Interviewer: Which surface does this minibinder cover on its target, the ATP-dependent protease subunit HslV from Desulforudis audaxviator?

Designer: Mostly a helical face, along with neighboring strands and the start of the chain. It has a hydrophobic patch bordered by charged side chains. All the structures and binding effects here come from computational predictions of the complex, not from measurements.

Interviewer: The target sequence is MTFKGTTIVAVKRDGAVALAGDGQVGLGNGIIVKRDAVKLRRLYKDRVVAGFAGSVADAFALFERFEGKLEESQGNLRRAAVQLAKDWRTDKYLRRLEALLVVADREAVLLISGGGEVIEPDDGIIAVGSGGAFALAAARALARHTALPAVDIAREALQIASQICVHTNDRITVEQV

The starting binder, 71 residues long, is SLEEKLKKLKALRDHLKEEGYVPEKFKEDFPIFYEPLAASNSPEERQRLLESLDYLIGDTEKKLAKLRASQ

The predicted pose of the binder on its target:
């Protein structure tokens, strides 16, 4: 199953980090099967928040592996992310998975992909999923032109994306790291 | 622990193989994934989950064997 309708945004601003995600789950044929899904996961003793875009089964495998990397790295987010990206690129099973993971702790927001890259955004803002571009644009504008804290930027960016993207609803979950 | 993780993964795989759905009792073990996985009932989605479980079980068994060999 492809996890359709997922939009996740992560914002780092003024020493605070927040993630937001919408609640919609669809089957890819226009059928909505859930409206209040929680798409953010706390990992490693609640010190890391993560979200994903892609198949739920793929994300399950990657998050279980990532939590193992966090344990091995004693909570070092960047090291764990690099280790996961390396395995993801080279492992025969993992390399066929197509997902994007957004992971964050109090200091950093990272994007992890199956291409072996770990991307840390210069402006502290990442968005993924069906409404990701809308959420990214909104978050960037809010960061540039307001004094809102990270949690409010993330929430409002998702709210704006929900008004544009038919695959993004307004049942928004927000987690401050 | 690696042993607890392996037990949880095997229990989910065995139940999914035998019953064809993700029972509510696994919500505590896999909370973020329970509701989306439980809502999915297609044979394709079940097969993808079984493949992920087989992979994770194998990976966890390898790590456990390596740990035990180093003791």
């Amino acid at each position: 199953m492809t996890f359709k309708g997922t939009t996740i945004v992560a914002v780092k601003r003024d020493g605070a980090v927040a993630l937001a995600g919408d609640g919609q789950v669809g089957l890819g044929n226009g059928i909505i099967v859930k409206r209040d899904a929680v798409k953010l996961r706390r990992l490693y003793k609640d010190r890391v928040v993560a979200g994903f875009a892609g198949s739920v089964a793929d994300a399950f495998a990657l998050f279980e592996r990532f939590e193992g990397k966090l344990e091995e790295s004693q909570g070092n987010l960047r090291r764990a992310a690099v280790q996961l990206a390396k395995d993801w690129r080279t492992d025969k099973y993992l390399r066929r998975l197509e997902a994007l993971l957004v992971v964050a702790d109090r200091e950093a927001v990272l994007l992890i992909s199956g291409g072996g890259e770990v991307i840390e955004p210069d402006d502290g803002i990442i968005a993924v999923g069906s409404g990701g571009a809308f959420a990214l644009a909104a978050a960037r504008a809010l960061a540039r032109h307001t004094a809102l804290p990270a949690v409010d930027i993330a929430r409002e960016a998702l709210q704006i994306a929900s008004q544009i993207c038919v695959h993004t609803n307004d049942r928004i979950t927000v987690e401050q790291v | 622990s690696l042993e607890e993780k392996l037990k949880k993964l095997k229990a989910l795989r065995d139940h999914l193989k035998e019953e064809g759905y993700v029972p509510e009792k696994f919500k505590e073990d896999f909370p973020i994934f329970y509701e989306p996985l439980a809502a999915s009932n297609s044979p394709e989605e079940r097969q993808r989950l079984l493949e992920s479980l087989d992979y994770l079980i194998g990976d966890t068994e390898k790590k456990l064997a390596k740990l035990r060999a180093s003791q």

Each step is compared with the reference, the best design so far. What does changing leucine 56 to arginine do, in the binder's fourth helix?

Designer: It ranks lower. Leu56 rests against target Phe60, Ala61 and Glu64, whereas the arginine variant has no reliable predicted placement. A long, charged side chain probably suits this largely nonpolar spot poorly.

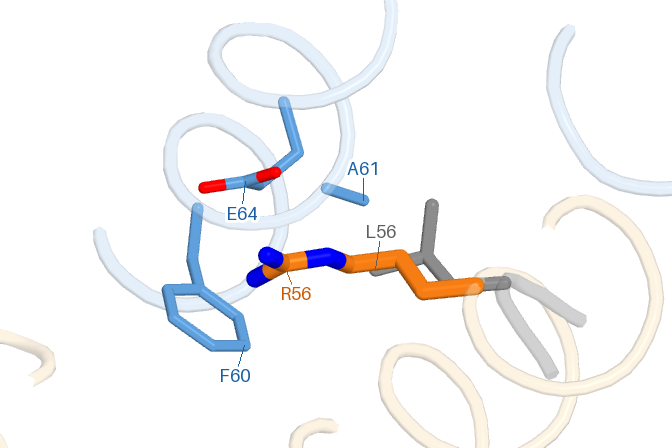
Leucine 56 to arginine, with the old side chain gray, the new one orange, and target Phe60, Ala61 and Glu64 blue. Dashes in these pictures mark polar contacts in a single prediction; some don't hold up in repeat predictions, and the text doesn't count them.

Interviewer: And glutamate 45 to aspartate, in the same helix?

Designer: The ranking hardly moves. Glu45 only grazes target Met1, while the shorter aspartate lies against it and hydrogen bonds to its backbone. That brings no clear advantage, so glutamate stays.

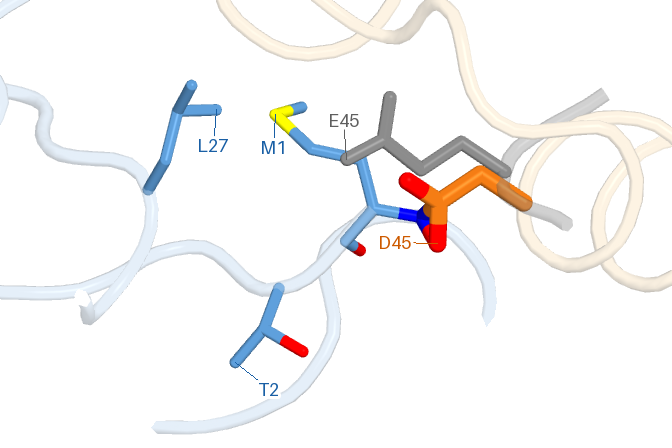
Glutamate 45 to aspartate, near target Met1, Thr2 and Leu27.

Interviewer: What about leucine 56 to tryptophan?

Designer: That is expected to be a far weaker binder. Leucine's fit against target Phe60, Ala61 and Glu64 gives way to a complex too uncertain to interpret. Tryptophan is hydrophobic too, so I infer that size matters here.

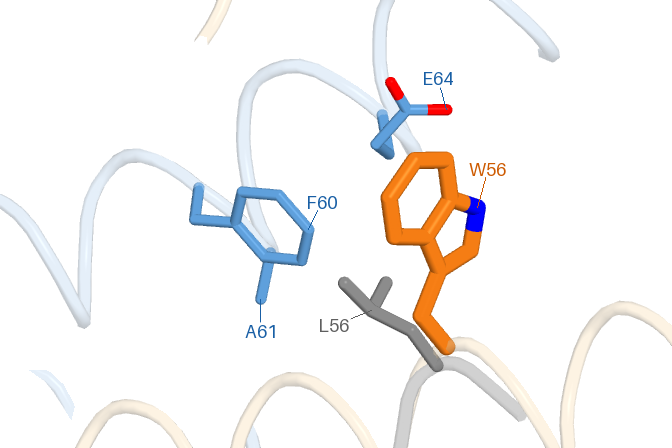
Leucine 56 to tryptophan, beside target Phe60, Ala61 and Glu64.

Interviewer: Next door, how does tyrosine 55 to tryptophan fare?

Designer: It ranks about the same, so tyrosine remains. Both rings lie against target Asp91, Tyr93 and Leu94 and hydrogen bond to Asp91. Tryptophan trades the hydrogen bond to target Arg65 for packing, which suggests that either aromatic can cover this patch.

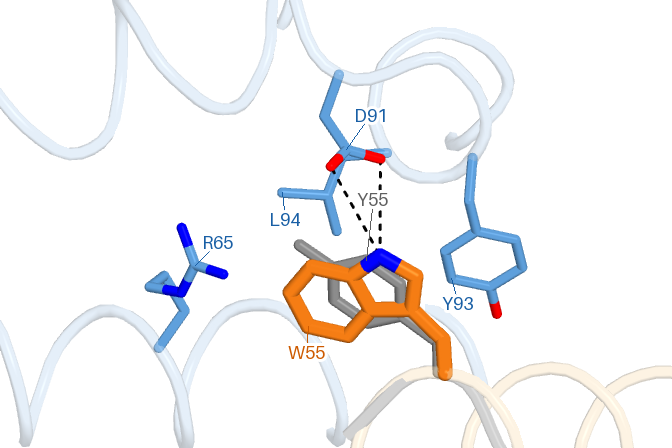
Tyrosine 55 to tryptophan, among target Arg65, Asp91, Tyr93 and Leu94.

Interviewer: And leucine 56 to isoleucine?

Designer: It comes out level and is not kept. Isoleucine meets target Phe60, Ala61 and Glu64 just as leucine does, consistent with a site that takes a medium-sized hydrophobic side chain, whichever way it branches.

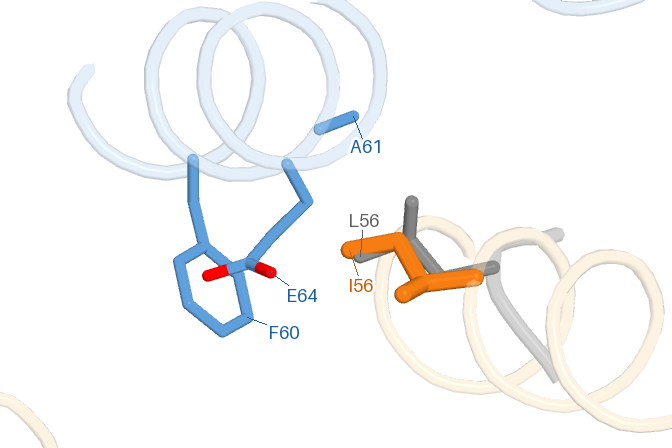
Leucine 56 to isoleucine, with target Phe60, Ala61 and Glu64.

Interviewer: What comes of changing tyrosine 55 to alanine?

Designer: The design ranks lower. Tyrosine's hydrogen bonds to target Arg65 and Asp91 disappear along with its packing, and alanine scarcely reaches target Arg65 and Tyr93. Since tryptophan is tolerated, a large ring seems useful here.

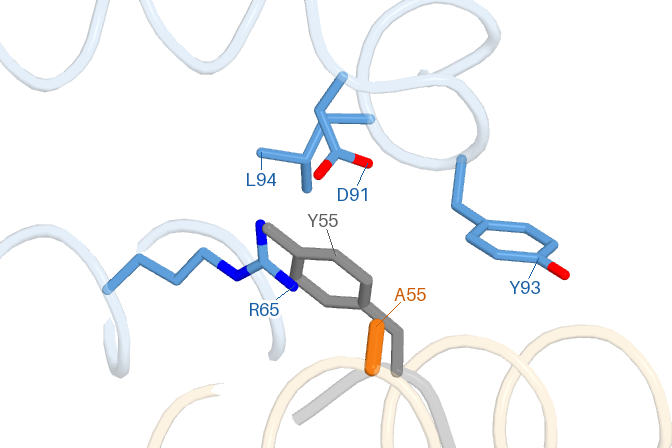
Tyrosine 55 to alanine, among target Arg65, Asp91, Tyr93 and Leu94.

Interviewer: In the loop before the binder's third helix, what about isoleucine 32 to tyrosine?

Designer: This ranks higher and becomes the reference. Isoleucine touches target Lys39, Leu40 and Arg41, while tyrosine settles on Arg41 alone. Elsewhere, binder Ala39 meets target Phe3, and binder Tyr55 loses its hydrogen bond to target Asp91. Aromatic rings often pair well with arginine, though the contacts don't establish that as the cause.

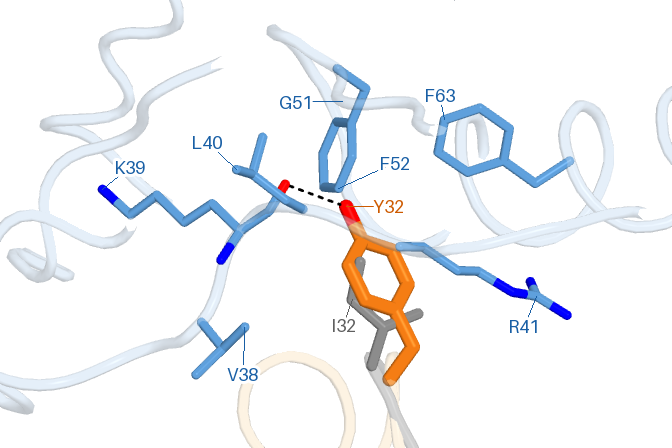
Isoleucine 32 to tyrosine, near target Lys39, Leu40, Arg41, Phe52 and Phe63.

Interviewer: And leucine 9 to tyrosine, in the binder's first helix?

Designer: A stronger binder is expected, and the change carries forward. Leucine only brushes target Phe60, but tyrosine reaches target Glu64, resting against it and forming a hydrogen bond. Its length and hydroxyl probably help span the gap. Binder Lys5 also gains a salt bridge to target Glu71, and binder Tyr32 picks up target Arg42 and Asp46.

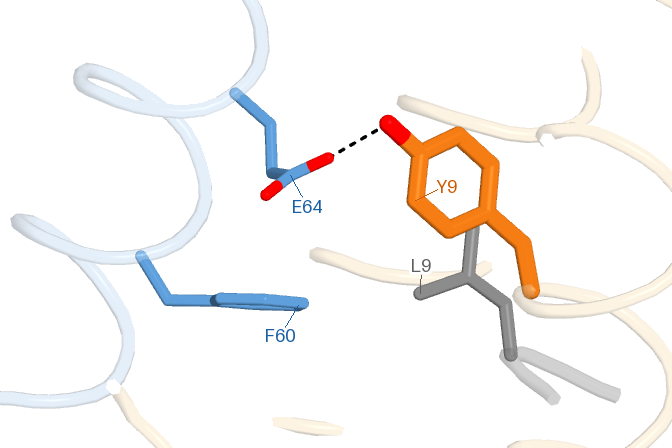
Leucine 9 to tyrosine, with target Phe60 and Glu64.

Interviewer: What if a step combines tyrosine 32 to phenylalanine with glutamate 45 to glutamine?

Designer: The pair ranks about even with the reference, and neither is kept. Tyrosine's hydrogen bonds to target Asp46 and the Arg41 backbone go, while phenylalanine nestles against target Lys39, Leu40, Arg41, Phe52 and Phe63. Binder position 45 makes only glancing contact either way. Packing may compensate for the lost bonds, but this step cannot separate the changes.

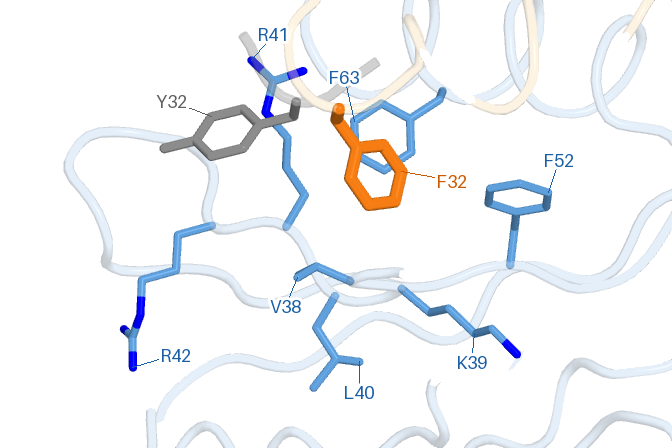
Tyrosine 32 to phenylalanine, near target Lys39, Leu40, Arg41, Arg42, Phe52 and Phe63.

Interviewer: How about serine 52 to alanine, in the fourth helix?

Designer: It ranks higher, giving a new reference. Serine's side chain hydrogen bonds to target Tyr93 and the Ala57 backbone, whereas alanine retains only the bond from its own backbone to Tyr93. Those losses don't explain the gain. Alanine favors helices and is easier to bury than a hydroxyl, which may contribute.

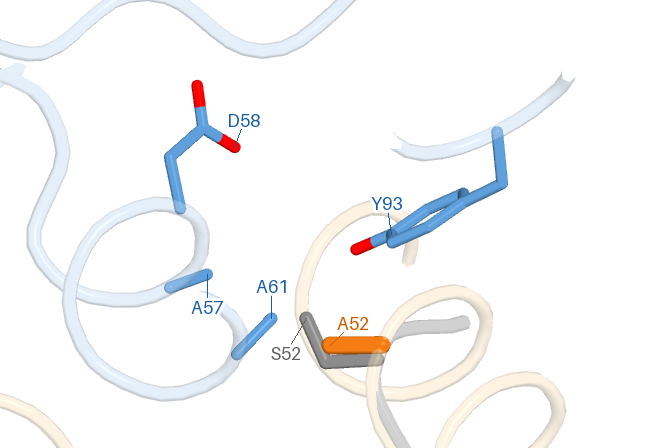
Serine 52 to alanine, beside target Ala57, Asp58, Ala61 and Tyr93.

Interviewer: And tyrosine 32 to phenylalanine by itself?

Designer: There is no real difference in rank, so tyrosine stays. In this reference it leans on target Arg41, while phenylalanine also reaches target Lys39, Leu40, Phe52 and Phe63. The ring, more than the hydroxyl, appears to be what counts.

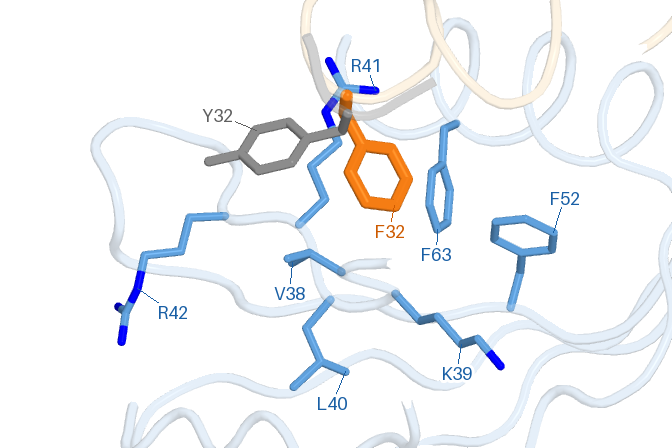
Tyrosine 32 to phenylalanine, with target Lys39, Leu40, Arg41, Phe52 and Phe63.

Interviewer: What happens on changing tyrosine 9 back to leucine?

Designer: That is expected to be a weaker binder. The hydrogen bond and packing with target Glu64 give way to a faint touch on target Phe60. Binder Lys5 shifts its salt bridge from target Glu71 to Glu64, and binder Lys63 loses its bridge to target Glu72. Tyrosine keeps its place.

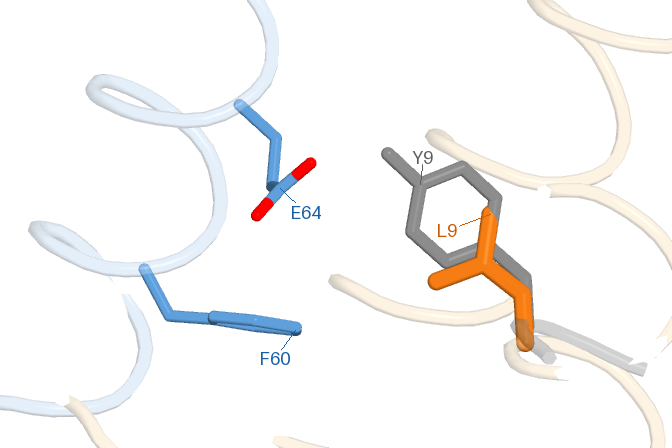
Tyrosine 9 to leucine, with target Phe60 and Glu64.

Interviewer: And aspartate 59 to glutamate, in the fourth helix?

Designer: It ranks about the same and is set aside. Aspartate forms a salt bridge with target Arg65, while glutamate instead sits near the like-charged target Asp91. That looks unfavorable, but extra packing by binder Phe33 and Leu56 may offset it, or the bridge may matter little.

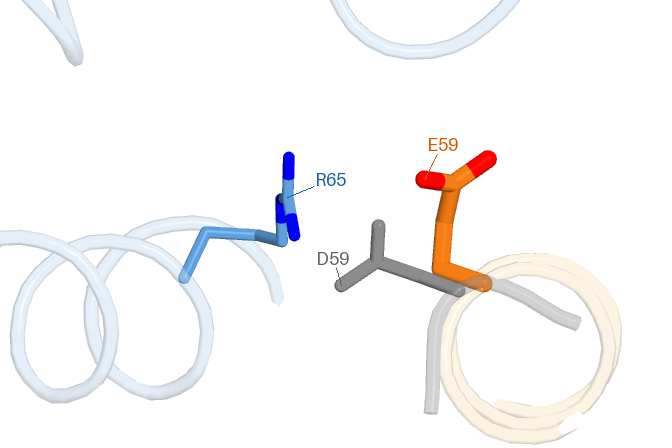
Aspartate 59 to glutamate, beside target Arg65.

Interviewer: In the third helix, what does phenylalanine 33 to leucine do?

Designer: The variant ranks lower. Phenylalanine sits in a hydrophobic pocket formed by target Phe52, Ala59, Phe60 and Phe63, and leucine reaches only Phe60. The smaller side chain probably leaves the pocket underfilled.

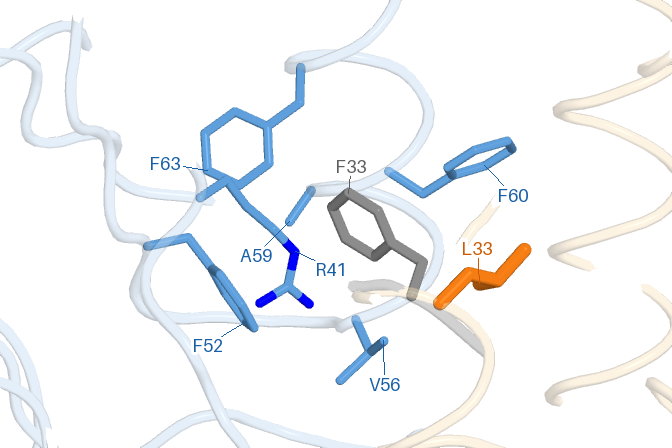
Phenylalanine 33 to leucine, among target Phe52, Ala59, Phe60 and Phe63.

Interviewer: What about phenylalanine 33 to tryptophan together with aspartate 59 to phenylalanine?

Designer: Together they rank higher, and both enter the reference. Trp33 keeps the pocket contacts and adds target Arg41 and Val56. Phe59 lies against target Arg65 in place of the salt bridge. Binder Phe26 and Phe30 also gain contact with target Phe60 and Glu64, respectively. Fuller packing is a plausible reason, but neither change can be credited alone.

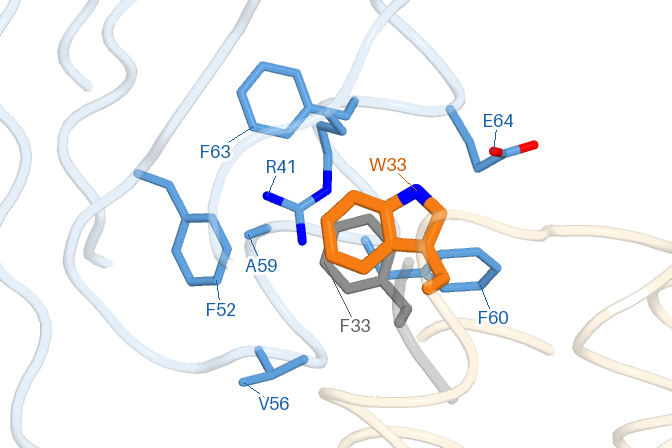
Phenylalanine 33 to tryptophan, among target Arg41, Phe52, Val56, Ala59, Phe60 and Phe63.

Interviewer: Where the third helix runs into a loop, how do alanine 39 to serine and serine 40 to methionine fare?

Designer: They leave the ranking much as it is, and neither is adopted. Binder position 39 swaps a light touch on target Phe3 for one on Lys34, and position 40 moves from target Phe3 to Val56. Binder Leu37 loses Val56 meanwhile, so contacts seem mostly to be redistributed.

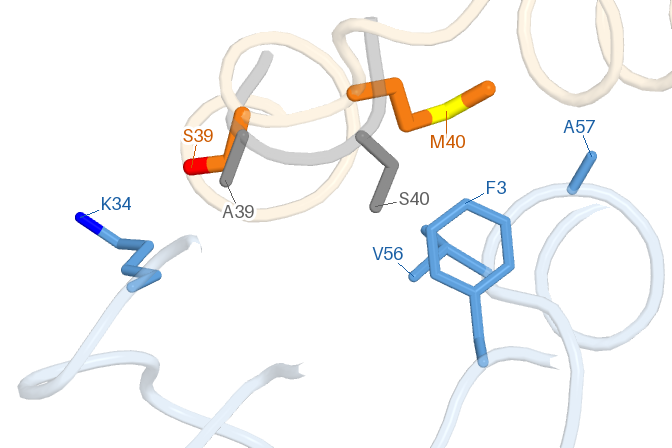
Serine 40 to methionine and alanine 39 to serine, near target Phe3, Lys34 and Val56.

Interviewer: And serine 42 to aspartate, in that loop, with glutamate 45 to aspartate?

Designer: This also ties with the reference, which stays. Ser42 hydrogen bonds to the backbone of target Met1, and Glu45 to target Ser55. Afterward, Asp42 has no consistent contact and Asp45 takes over the bond to Met1. This edge appears to tolerate different arrangements.

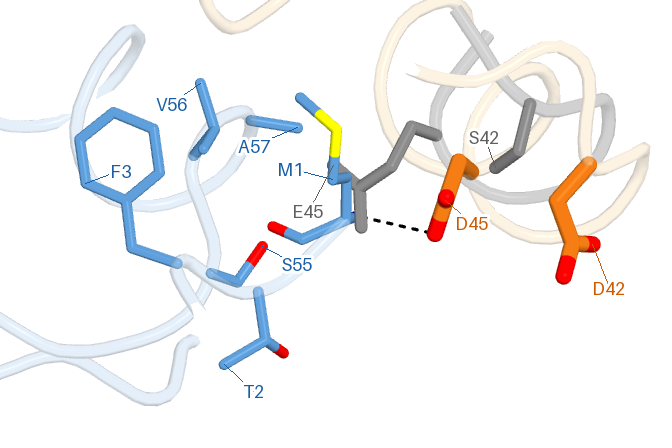
Glutamate 45 to aspartate and serine 42 to aspartate, near target Met1, Phe3 and Ser55.

Interviewer: What does tyrosine 9 to isoleucine do?

Designer: It ranks lower. Tyrosine's hold on target Glu64 is gone, and isoleucine finds no lasting contact. Binder Phe26 and Leu49 also come away from target Phe60. Like leucine, isoleucine presumably lacks the reach and polar tip that suit this position.

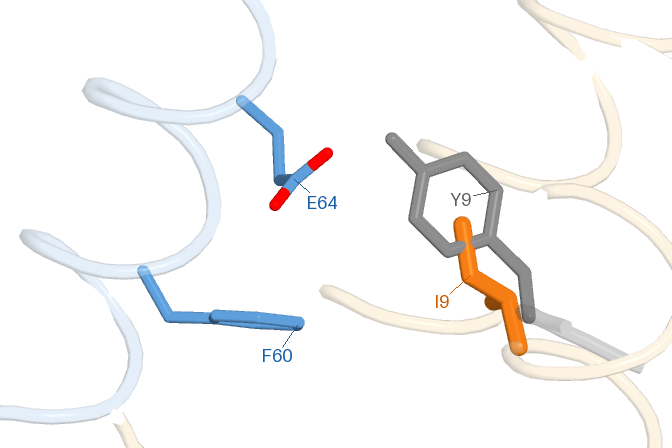
Tyrosine 9 to isoleucine, with target Phe60 and Glu64.

Interviewer: Which design ranks highest overall?

Designer: The one carrying leucine 9 to tyrosine, isoleucine 32 to tyrosine, phenylalanine 33 to tryptophan, serine 52 to alanine and aspartate 59 to phenylalanine. It ranks far higher than the start, and its interface is predicted with confidence.

Its sequence is SLEEKLKKYKALRDHLKEEGYVPEKFKEDFPYWYEPLAASNSPEERQRLLEALDYLIGFTEKKLAKLRASQ

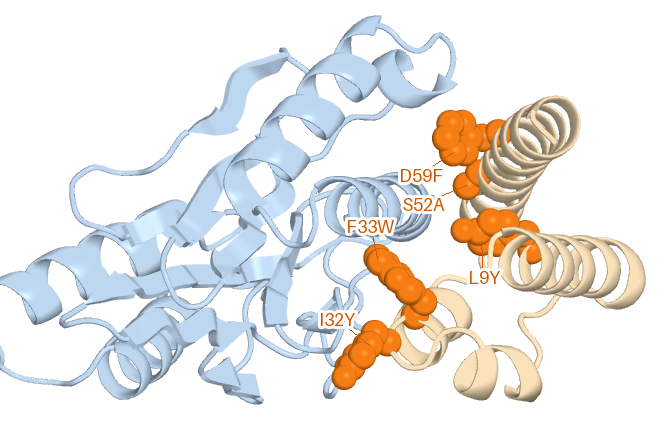
The whole final complex, with the target pale blue, the binder pale orange and the side chains that differ from the start as orange spheres.

Interviewer: So what does this target want from a binder?

Designer: The predictions favor close hydrophobic packing around target Phe60. That means a large aromatic at binder position 33, and leucine or isoleucine at 56. Around this core, they favor tyrosine at binder position 9 reaching target Glu64, an aromatic at 32 beside target Arg41, and tyrosine or tryptophan at 55 over target Asp91, Tyr93 and Leu94. Alanine is preferred to serine at binder position 52, while phenylalanine at 59 is supported only alongside Trp33.

The changes at binder positions 39, 40, 42 and 45 make little difference. What the predictions disfavor is arginine or especially tryptophan at 56, shrinking 33 to leucine or 55 to alanine, and leucine or isoleucine in place of tyrosine at 9.